# Binder variants against a Bacteroidota NUDIX hydrolase

The target is a NUDIX hydrolase from Bacteroidota.

Target sequence: MPTGTISLKARLILYHRGRILLLKQTKPNGGNYTLVGGTVESREFARQSLVREAYEEAGVRLRERDLELVHVLHKTIGDDHRLVLYFKAYKWGGELQAKETHKFKEVEWFYLDGLPKNLTSTVRHVLQQYRQGNLYSEYLKR

Starting binder sequence: KLTHAEKIAELMSLVANNYSREAIDREAQRRGLSGDPEKLAAFRREKGREAIRAIEEFERAHFSQ

All structures and binding outcomes described here are predicted by computation, and none has been measured.

## 1. Binder position 64

With glycine in place of Ser64, the variant is predicted to outperform the starting design. This loop serine rests against target Phe45, whereas glycine only grazes it. The reduced contact does not explain the gain, though a more flexible tail may help. The variant becomes the working design.

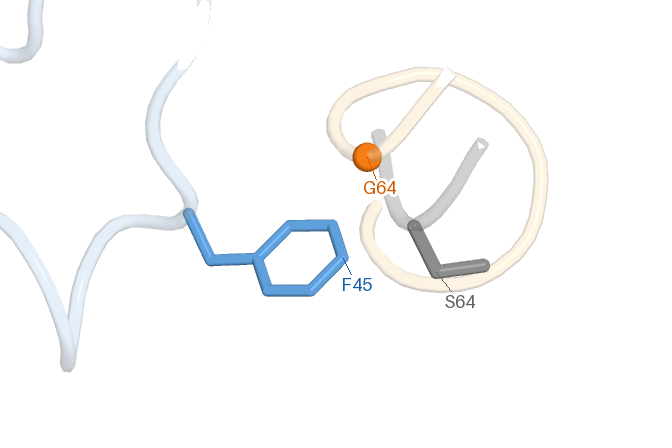
Glycine (orange) in place of binder Ser64 (gray), with target Phe45 (blue). Here and below, any dashes link polar atoms that lie close in one sampled model; only those that persist from model to model count as bonds in the text.

## 2. Binder position 51

When glycine is introduced in place of Ala51, the computed verdict is a large improvement. This helix 3 alanine has no steady target contact, and glycine just brushes target Leu135. Elsewhere, binder Ile8 and Ala16 gain packing on target Leu83 and Tyr136, respectively, while binder Ile55 leaves target Val72 and Leu85, and binder Phe63 leaves target Phe45. Removing the methyl group may let the helices settle differently against the target. The mutation is kept.

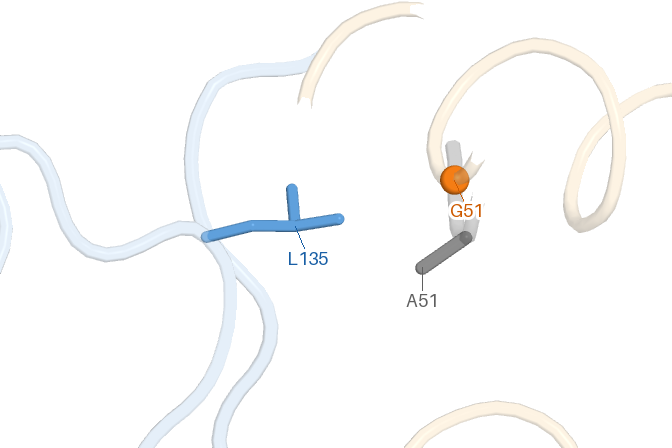
Glycine in place of binder Ala51, with target Leu135.

## 3. Binder positions 20 and 56

The variant with arginine in place of Ser20 and serine in place of Glu56 is predicted to lose affinity. Arginine keeps the loop's contact with target Tyr136 and adds a salt bridge to target Glu138. Ser56, however, gives up the salt bridge from helix 3 to target Arg47, and binder Ile8 loses target Leu83. The new ion pair may not repay these losses, although the mutations' separate effects are unknown. Neither is kept.

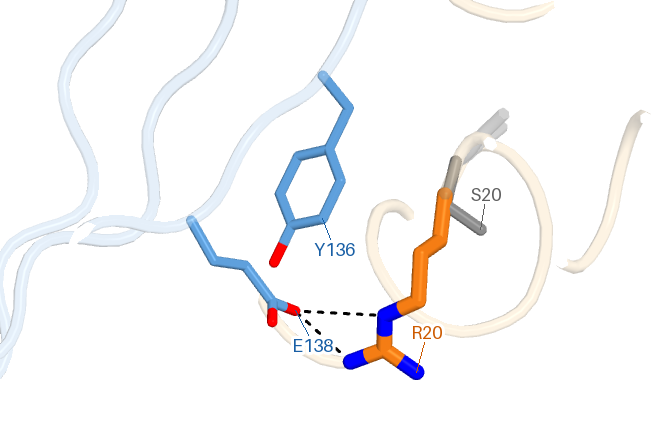
Arginine in place of binder Ser20, with target Tyr136 and Glu138.

## 4. Binder position 9

For glutamate in place of Ala9, binding is expected to be on par with the working design's. The longer side chain in helix 1 lies against target Ile6, which alanine scarcely reaches, but the added contact brings no evident benefit. Alanine stays.

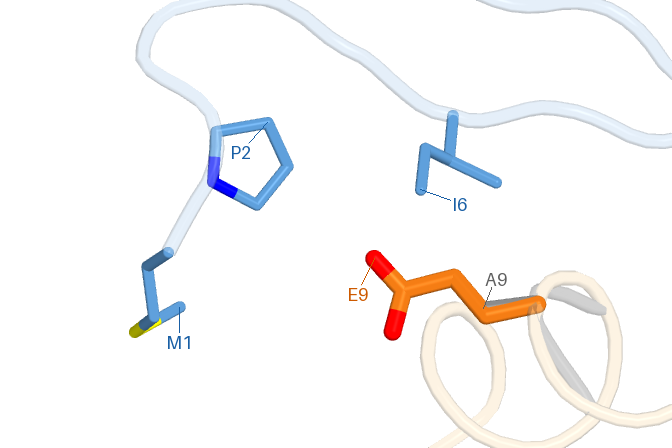
Glutamate in place of binder Ala9, with target Met1, Pro2 and Ile6.

## 5. Binder position 15

Isoleucine in place of Val15 leaves the working design as the better predicted binder. The helix 1 valine sits against target strand residues Val72 and Tyr136. Isoleucine trades Val72 for target Leu83, and neighboring binder Ala16 loses its contact with Tyr136. Even one extra carbon appears to disturb the fit, so valine stays.

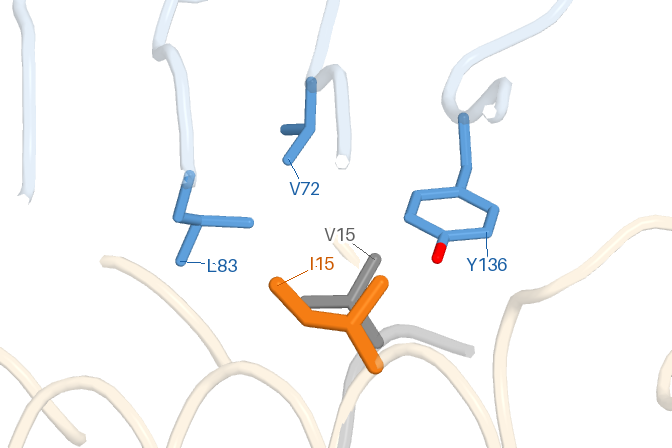
Isoleucine in place of binder Val15, with target Val72, Leu83 and Tyr136.

## 6. Binder position 39

When glutamate is introduced in place of Lys39, the prediction is no change in binding. Neither side chain makes lasting contact with the target from this part of helix 3, which probably explains why reversing the charge matters little. Lysine is retained.

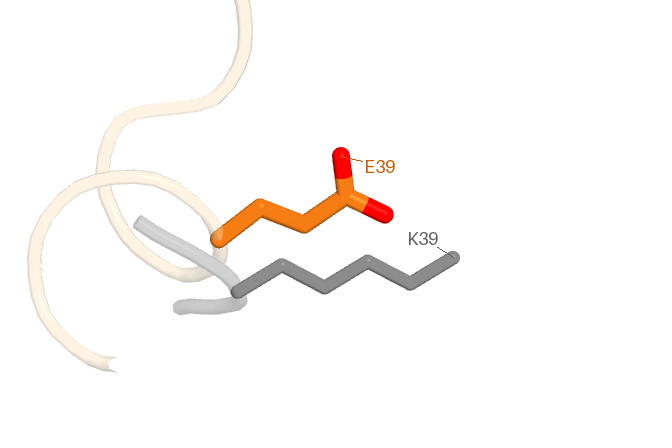
Glutamate in place of binder Lys39, with no target residue near enough to draw.

## 7. Binder position 59

The variant with histidine in place of Glu59 loses modelled affinity. Both residues lie against target Phe45 and hydrogen-bond to the backbone of target Ala46. Histidine also packs against Ala46, and binder Ala5 gains target Ile6, so the contacts do not account for the decline. A carboxylate may better suit this site at the start of a target helix, where negative charge is often favorable. Glutamate stays.

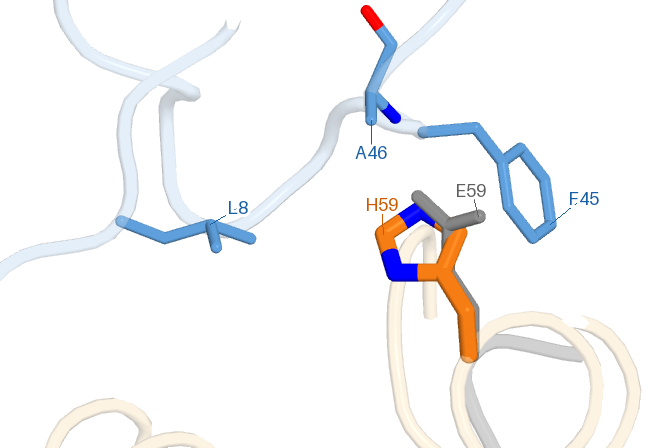
Histidine in place of binder Glu59, with target Leu8, Phe45 and Ala46.

## 8. Binder position 15

For tyrosine in place of Val15, binding is expected to be far weaker than the working design's. Tyrosine still meets target Val72 and Tyr136, but binder Ile8 loses target Leu83 and binder Ala16 loses Tyr136, while binder Ile55 regains target Leu85. The bulky ring plausibly shifts helix 1 out of its close fit. The mutation is dropped.

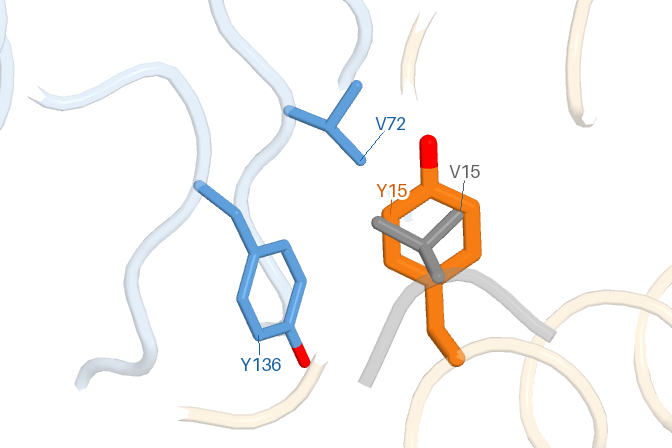
Tyrosine in place of binder Val15, with target Val72 and Tyr136.

## 9. Binder positions 8 and 16

With methionine in place of Ile8 and tyrosine in place of Ala16, the variant is predicted to fall far behind the working design. Binder Ile8 normally spans target Ile6, Ser7, Leu8 and Leu83, and binder Ala16 lies against target Tyr136. The variant cannot be placed on the target with confidence, so its contacts are unknown. Either a reshaped side chain at 8 or crowding at 16 could be responsible. Neither mutation is kept.

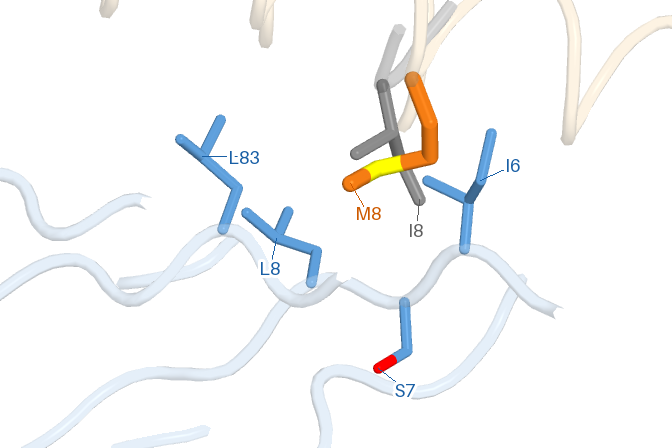
Methionine in place of binder Ile8, with target Ile6, Ser7, Leu8 and Leu83.

## 10. Binder positions 5 and 59

When asparagine is introduced in place of Ala5 and methionine in place of Glu59, the computed verdict is a large impairment. Asparagine firms up a marginal contact with target Ile6, and binder Arg21 gains packing on target Asn134. Methionine meets target Leu85, giving up target Phe45 and the hydrogen bond to the backbone of target Ala46. Losing that polar anchor is a plausible cause, but the asparagine may also contribute. Both are dropped.

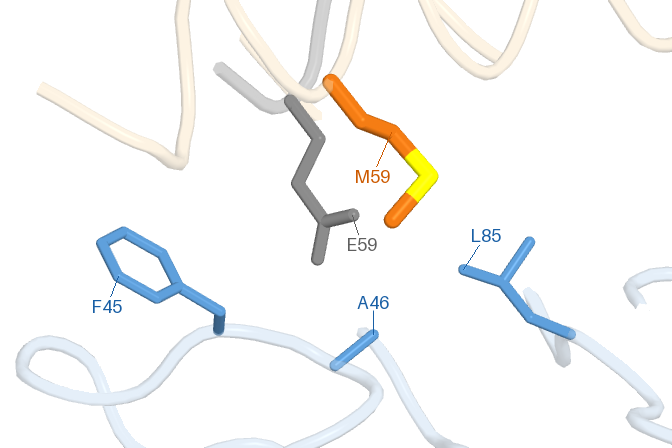
Methionine in place of binder Glu59, with target Phe45, Ala46 and Leu85.

## 11. Binder position 11

The variant with tyrosine in place of Leu11 is predicted to lose much of its affinity. Leucine makes a hydrophobic contact from helix 1 to target Leu83, whereas tyrosine yields no reliable bound arrangement. A rigid ring with a polar hydroxyl is probably hard to accommodate against this nonpolar strand surface. Leucine stays.

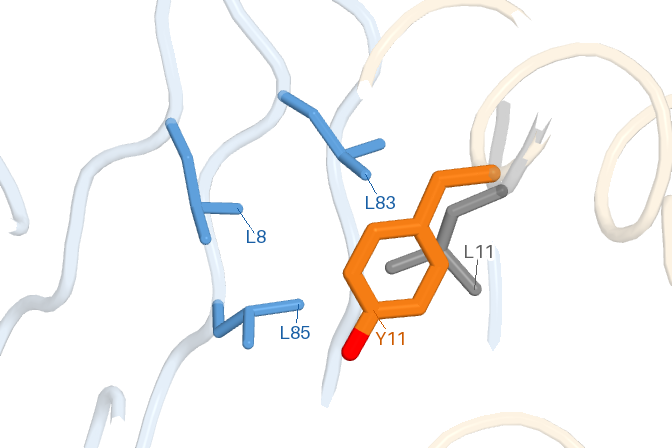
Tyrosine in place of binder Leu11, with target Leu8, Leu83 and Leu85.

## 12. Binder positions 9 and 15

For valine in place of Ala9 and tryptophan in place of Val15, binding is expected to be far weaker. In the working design, Ala9 skims target Ile6 and Val15 meets target Val72 and Tyr136; the variant's placement is too uncertain to assign contacts. The earlier results with isoleucine and tyrosine suggest crowding by tryptophan, although this pair does not isolate it. Neither mutation is kept.

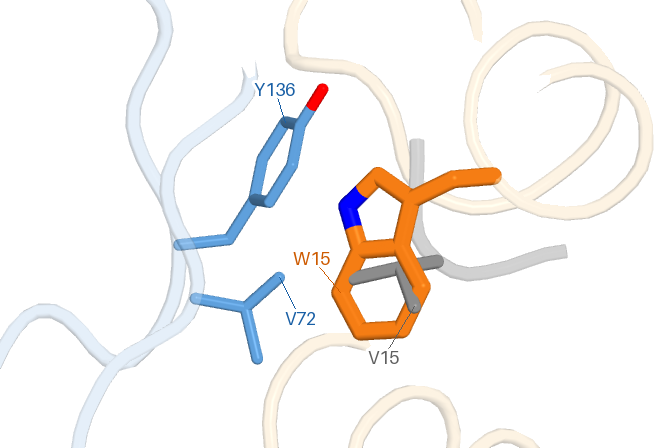
Tryptophan in place of binder Val15, with target Val72 and Tyr136.

## 13. Binder position 15

With alanine in place of Val15, the variant is predicted to match the working design. Alanine keeps the contact with target Tyr136 and gives up target Val72 at no apparent cost. The position thus seems to tolerate a smaller side chain much better than a larger one. The working design is unchanged.

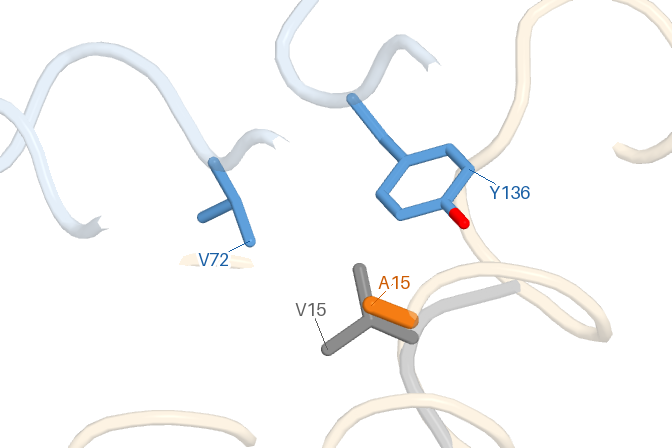
Alanine in place of binder Val15, with target Val72 and Tyr136.

## 14. Binder position 8

When valine is introduced in place of Ile8, modelled binding is essentially unchanged. Valine no longer reaches target Ser7 but still covers target Ile6, Leu8 and Leu83. A branched aliphatic side chain on that hydrophobic patch appears sufficient. Isoleucine is retained.

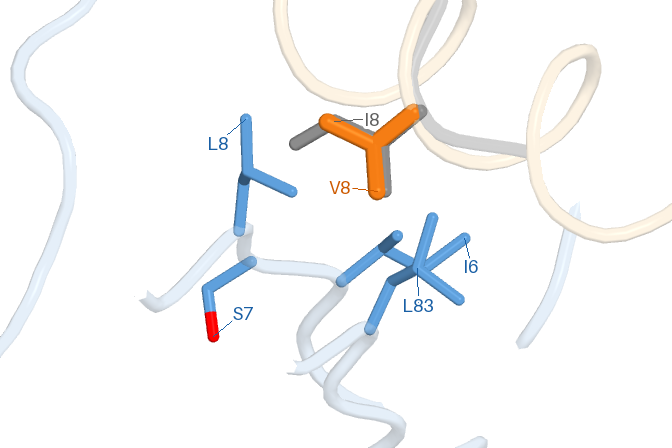
Valine in place of binder Ile8, with target Ile6, Ser7, Leu8 and Leu83.

## 15. Binder positions 15 and 48

The variant with alanine in place of Val15 and valine in place of Gly48 is predicted to gain affinity. Alanine again keeps target Tyr136 and loses target Val72. In helix 3, Val48 packs against target Leu135, which glycine hardly reaches, and binder Arg21 gains packing on target Asn134. Because the alanine alone is neutral, the benefit likely comes from valine's new hydrophobic contact, though the two mutations may cooperate. Both enter the working design.

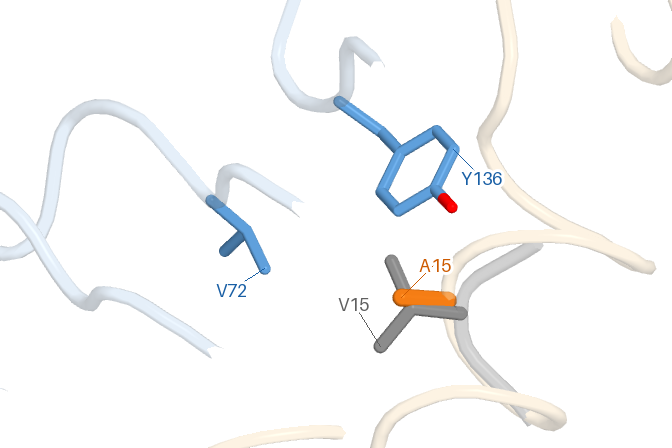
Alanine in place of binder Val15, with target Val72 and Tyr136.

## 16. Binder positions 12 and 21

For glycine in place of Met12 and proline in place of Arg21, binding is expected to be level with the working design's. Methionine covers target Ile6, His74 and Leu83, whereas glycine only brushes target Leu83 and Tyr136. In helix 2, proline stays against target Asn134 but loses arginine's hydrogen bonds to that residue and to the backbone of target Gln132. The contacts do not explain why these losses cost so little. Neither mutation is adopted.

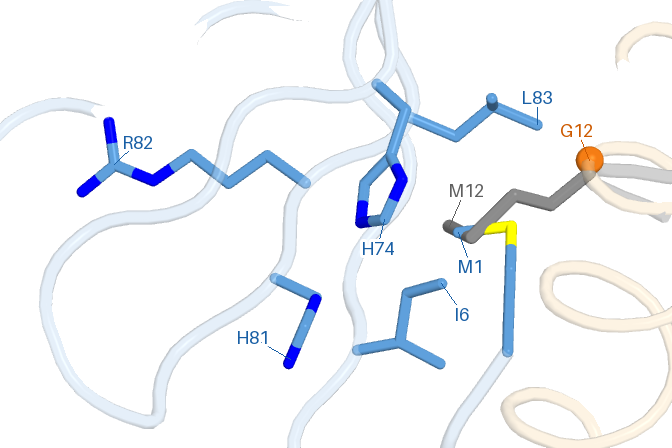
Glycine in place of binder Met12, with target Met1, Ile6, His74, His81, Arg82 and Leu83.

## 17. Binder position 4

With glutamate in place of His4, the variant is predicted to bind about as well as the working design. Both side chains rest against target loop residue Ser42, suggesting that this contact has no particular need for histidine's ring. Histidine stays.

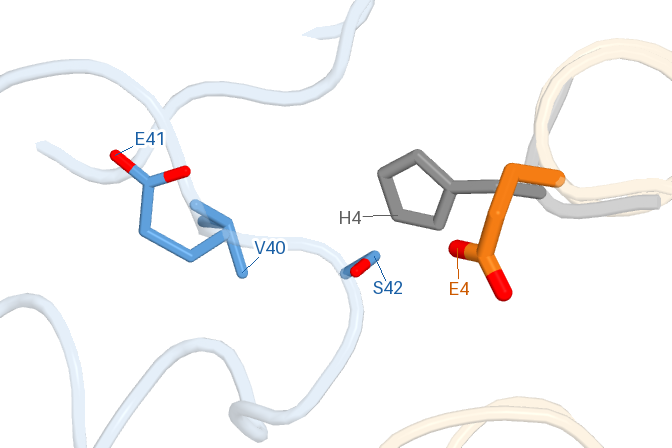
Glutamate in place of binder His4, with target Val40, Glu41 and Ser42.

## 18. Binder position 9

When leucine is introduced in place of Ala9, the computed verdict is no change. Like glutamate earlier, leucine turns a glancing contact with target Ile6 into fuller packing. Neither a charged nor a hydrophobic extension helps, so this position seems peripheral. Alanine is retained.

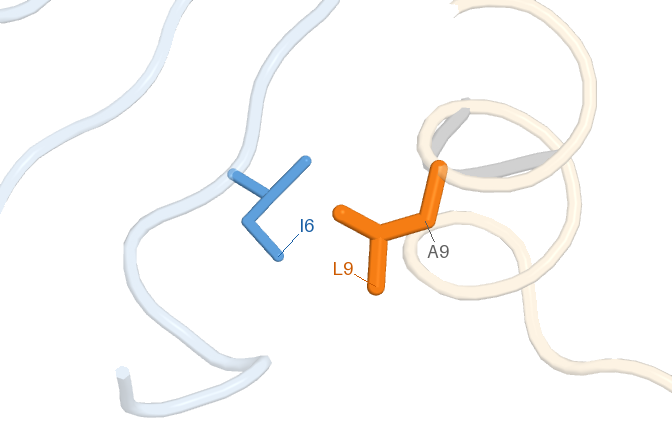
Leucine in place of binder Ala9, with target Ile6.

## The final design

The best design of the series is variant 15, which is predicted to bind far better than the start. It carries alanine in place of Val15, valine in place of Gly48, and glycine in place of both Ala51 and Ser64.

Final binder sequence: KLTHAEKIAELMSLAANNYSREAIDREAQRRGLSGDPEKLAAFRREKVREGIRAIEEFERAHFGQ

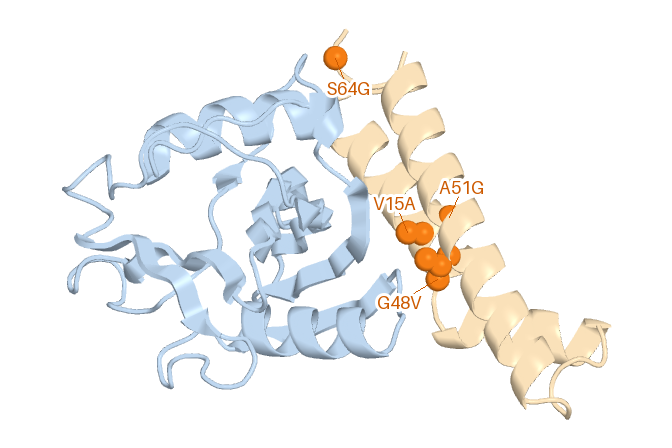
The whole final complex, with the target pale blue, the binder pale orange and side chains that differ from the start as orange spheres.

## What the target wants from a binder

The predictions favor compact aliphatic side chains where binder helix 1 meets the target's strands. Isoleucine or valine at position 8 covers target Ile6, Leu8 and Leu83, leucine at 11 adds to the Leu83 contact, and alanine or valine at 15 joins alanine at 16 against target Tyr136.

In binder helix 3, they favor valine at 48 and glycine at 51 near target Leu135, alongside isoleucines at 52 and 55, which contact target Leu69 but are not varied here. Glutamate is the favored residue at 59, where it hydrogen-bonds to the backbone of target Ala46, and probably at 56, where it pairs with target Arg47. Glycine is preferred to serine at 64.

Binder positions 4, 9 and 39 tolerate the single mutations tried, and 12 and 21 tolerate their joint replacement, so a contact alone does not show that a residue matters. The predictions argue against residues larger than valine at 15, tyrosine at 11 and histidine at 59. Methionine at 8 or 59, tyrosine at 16 and serine at 56 also warrant caution, although each is assessed only alongside a second mutation.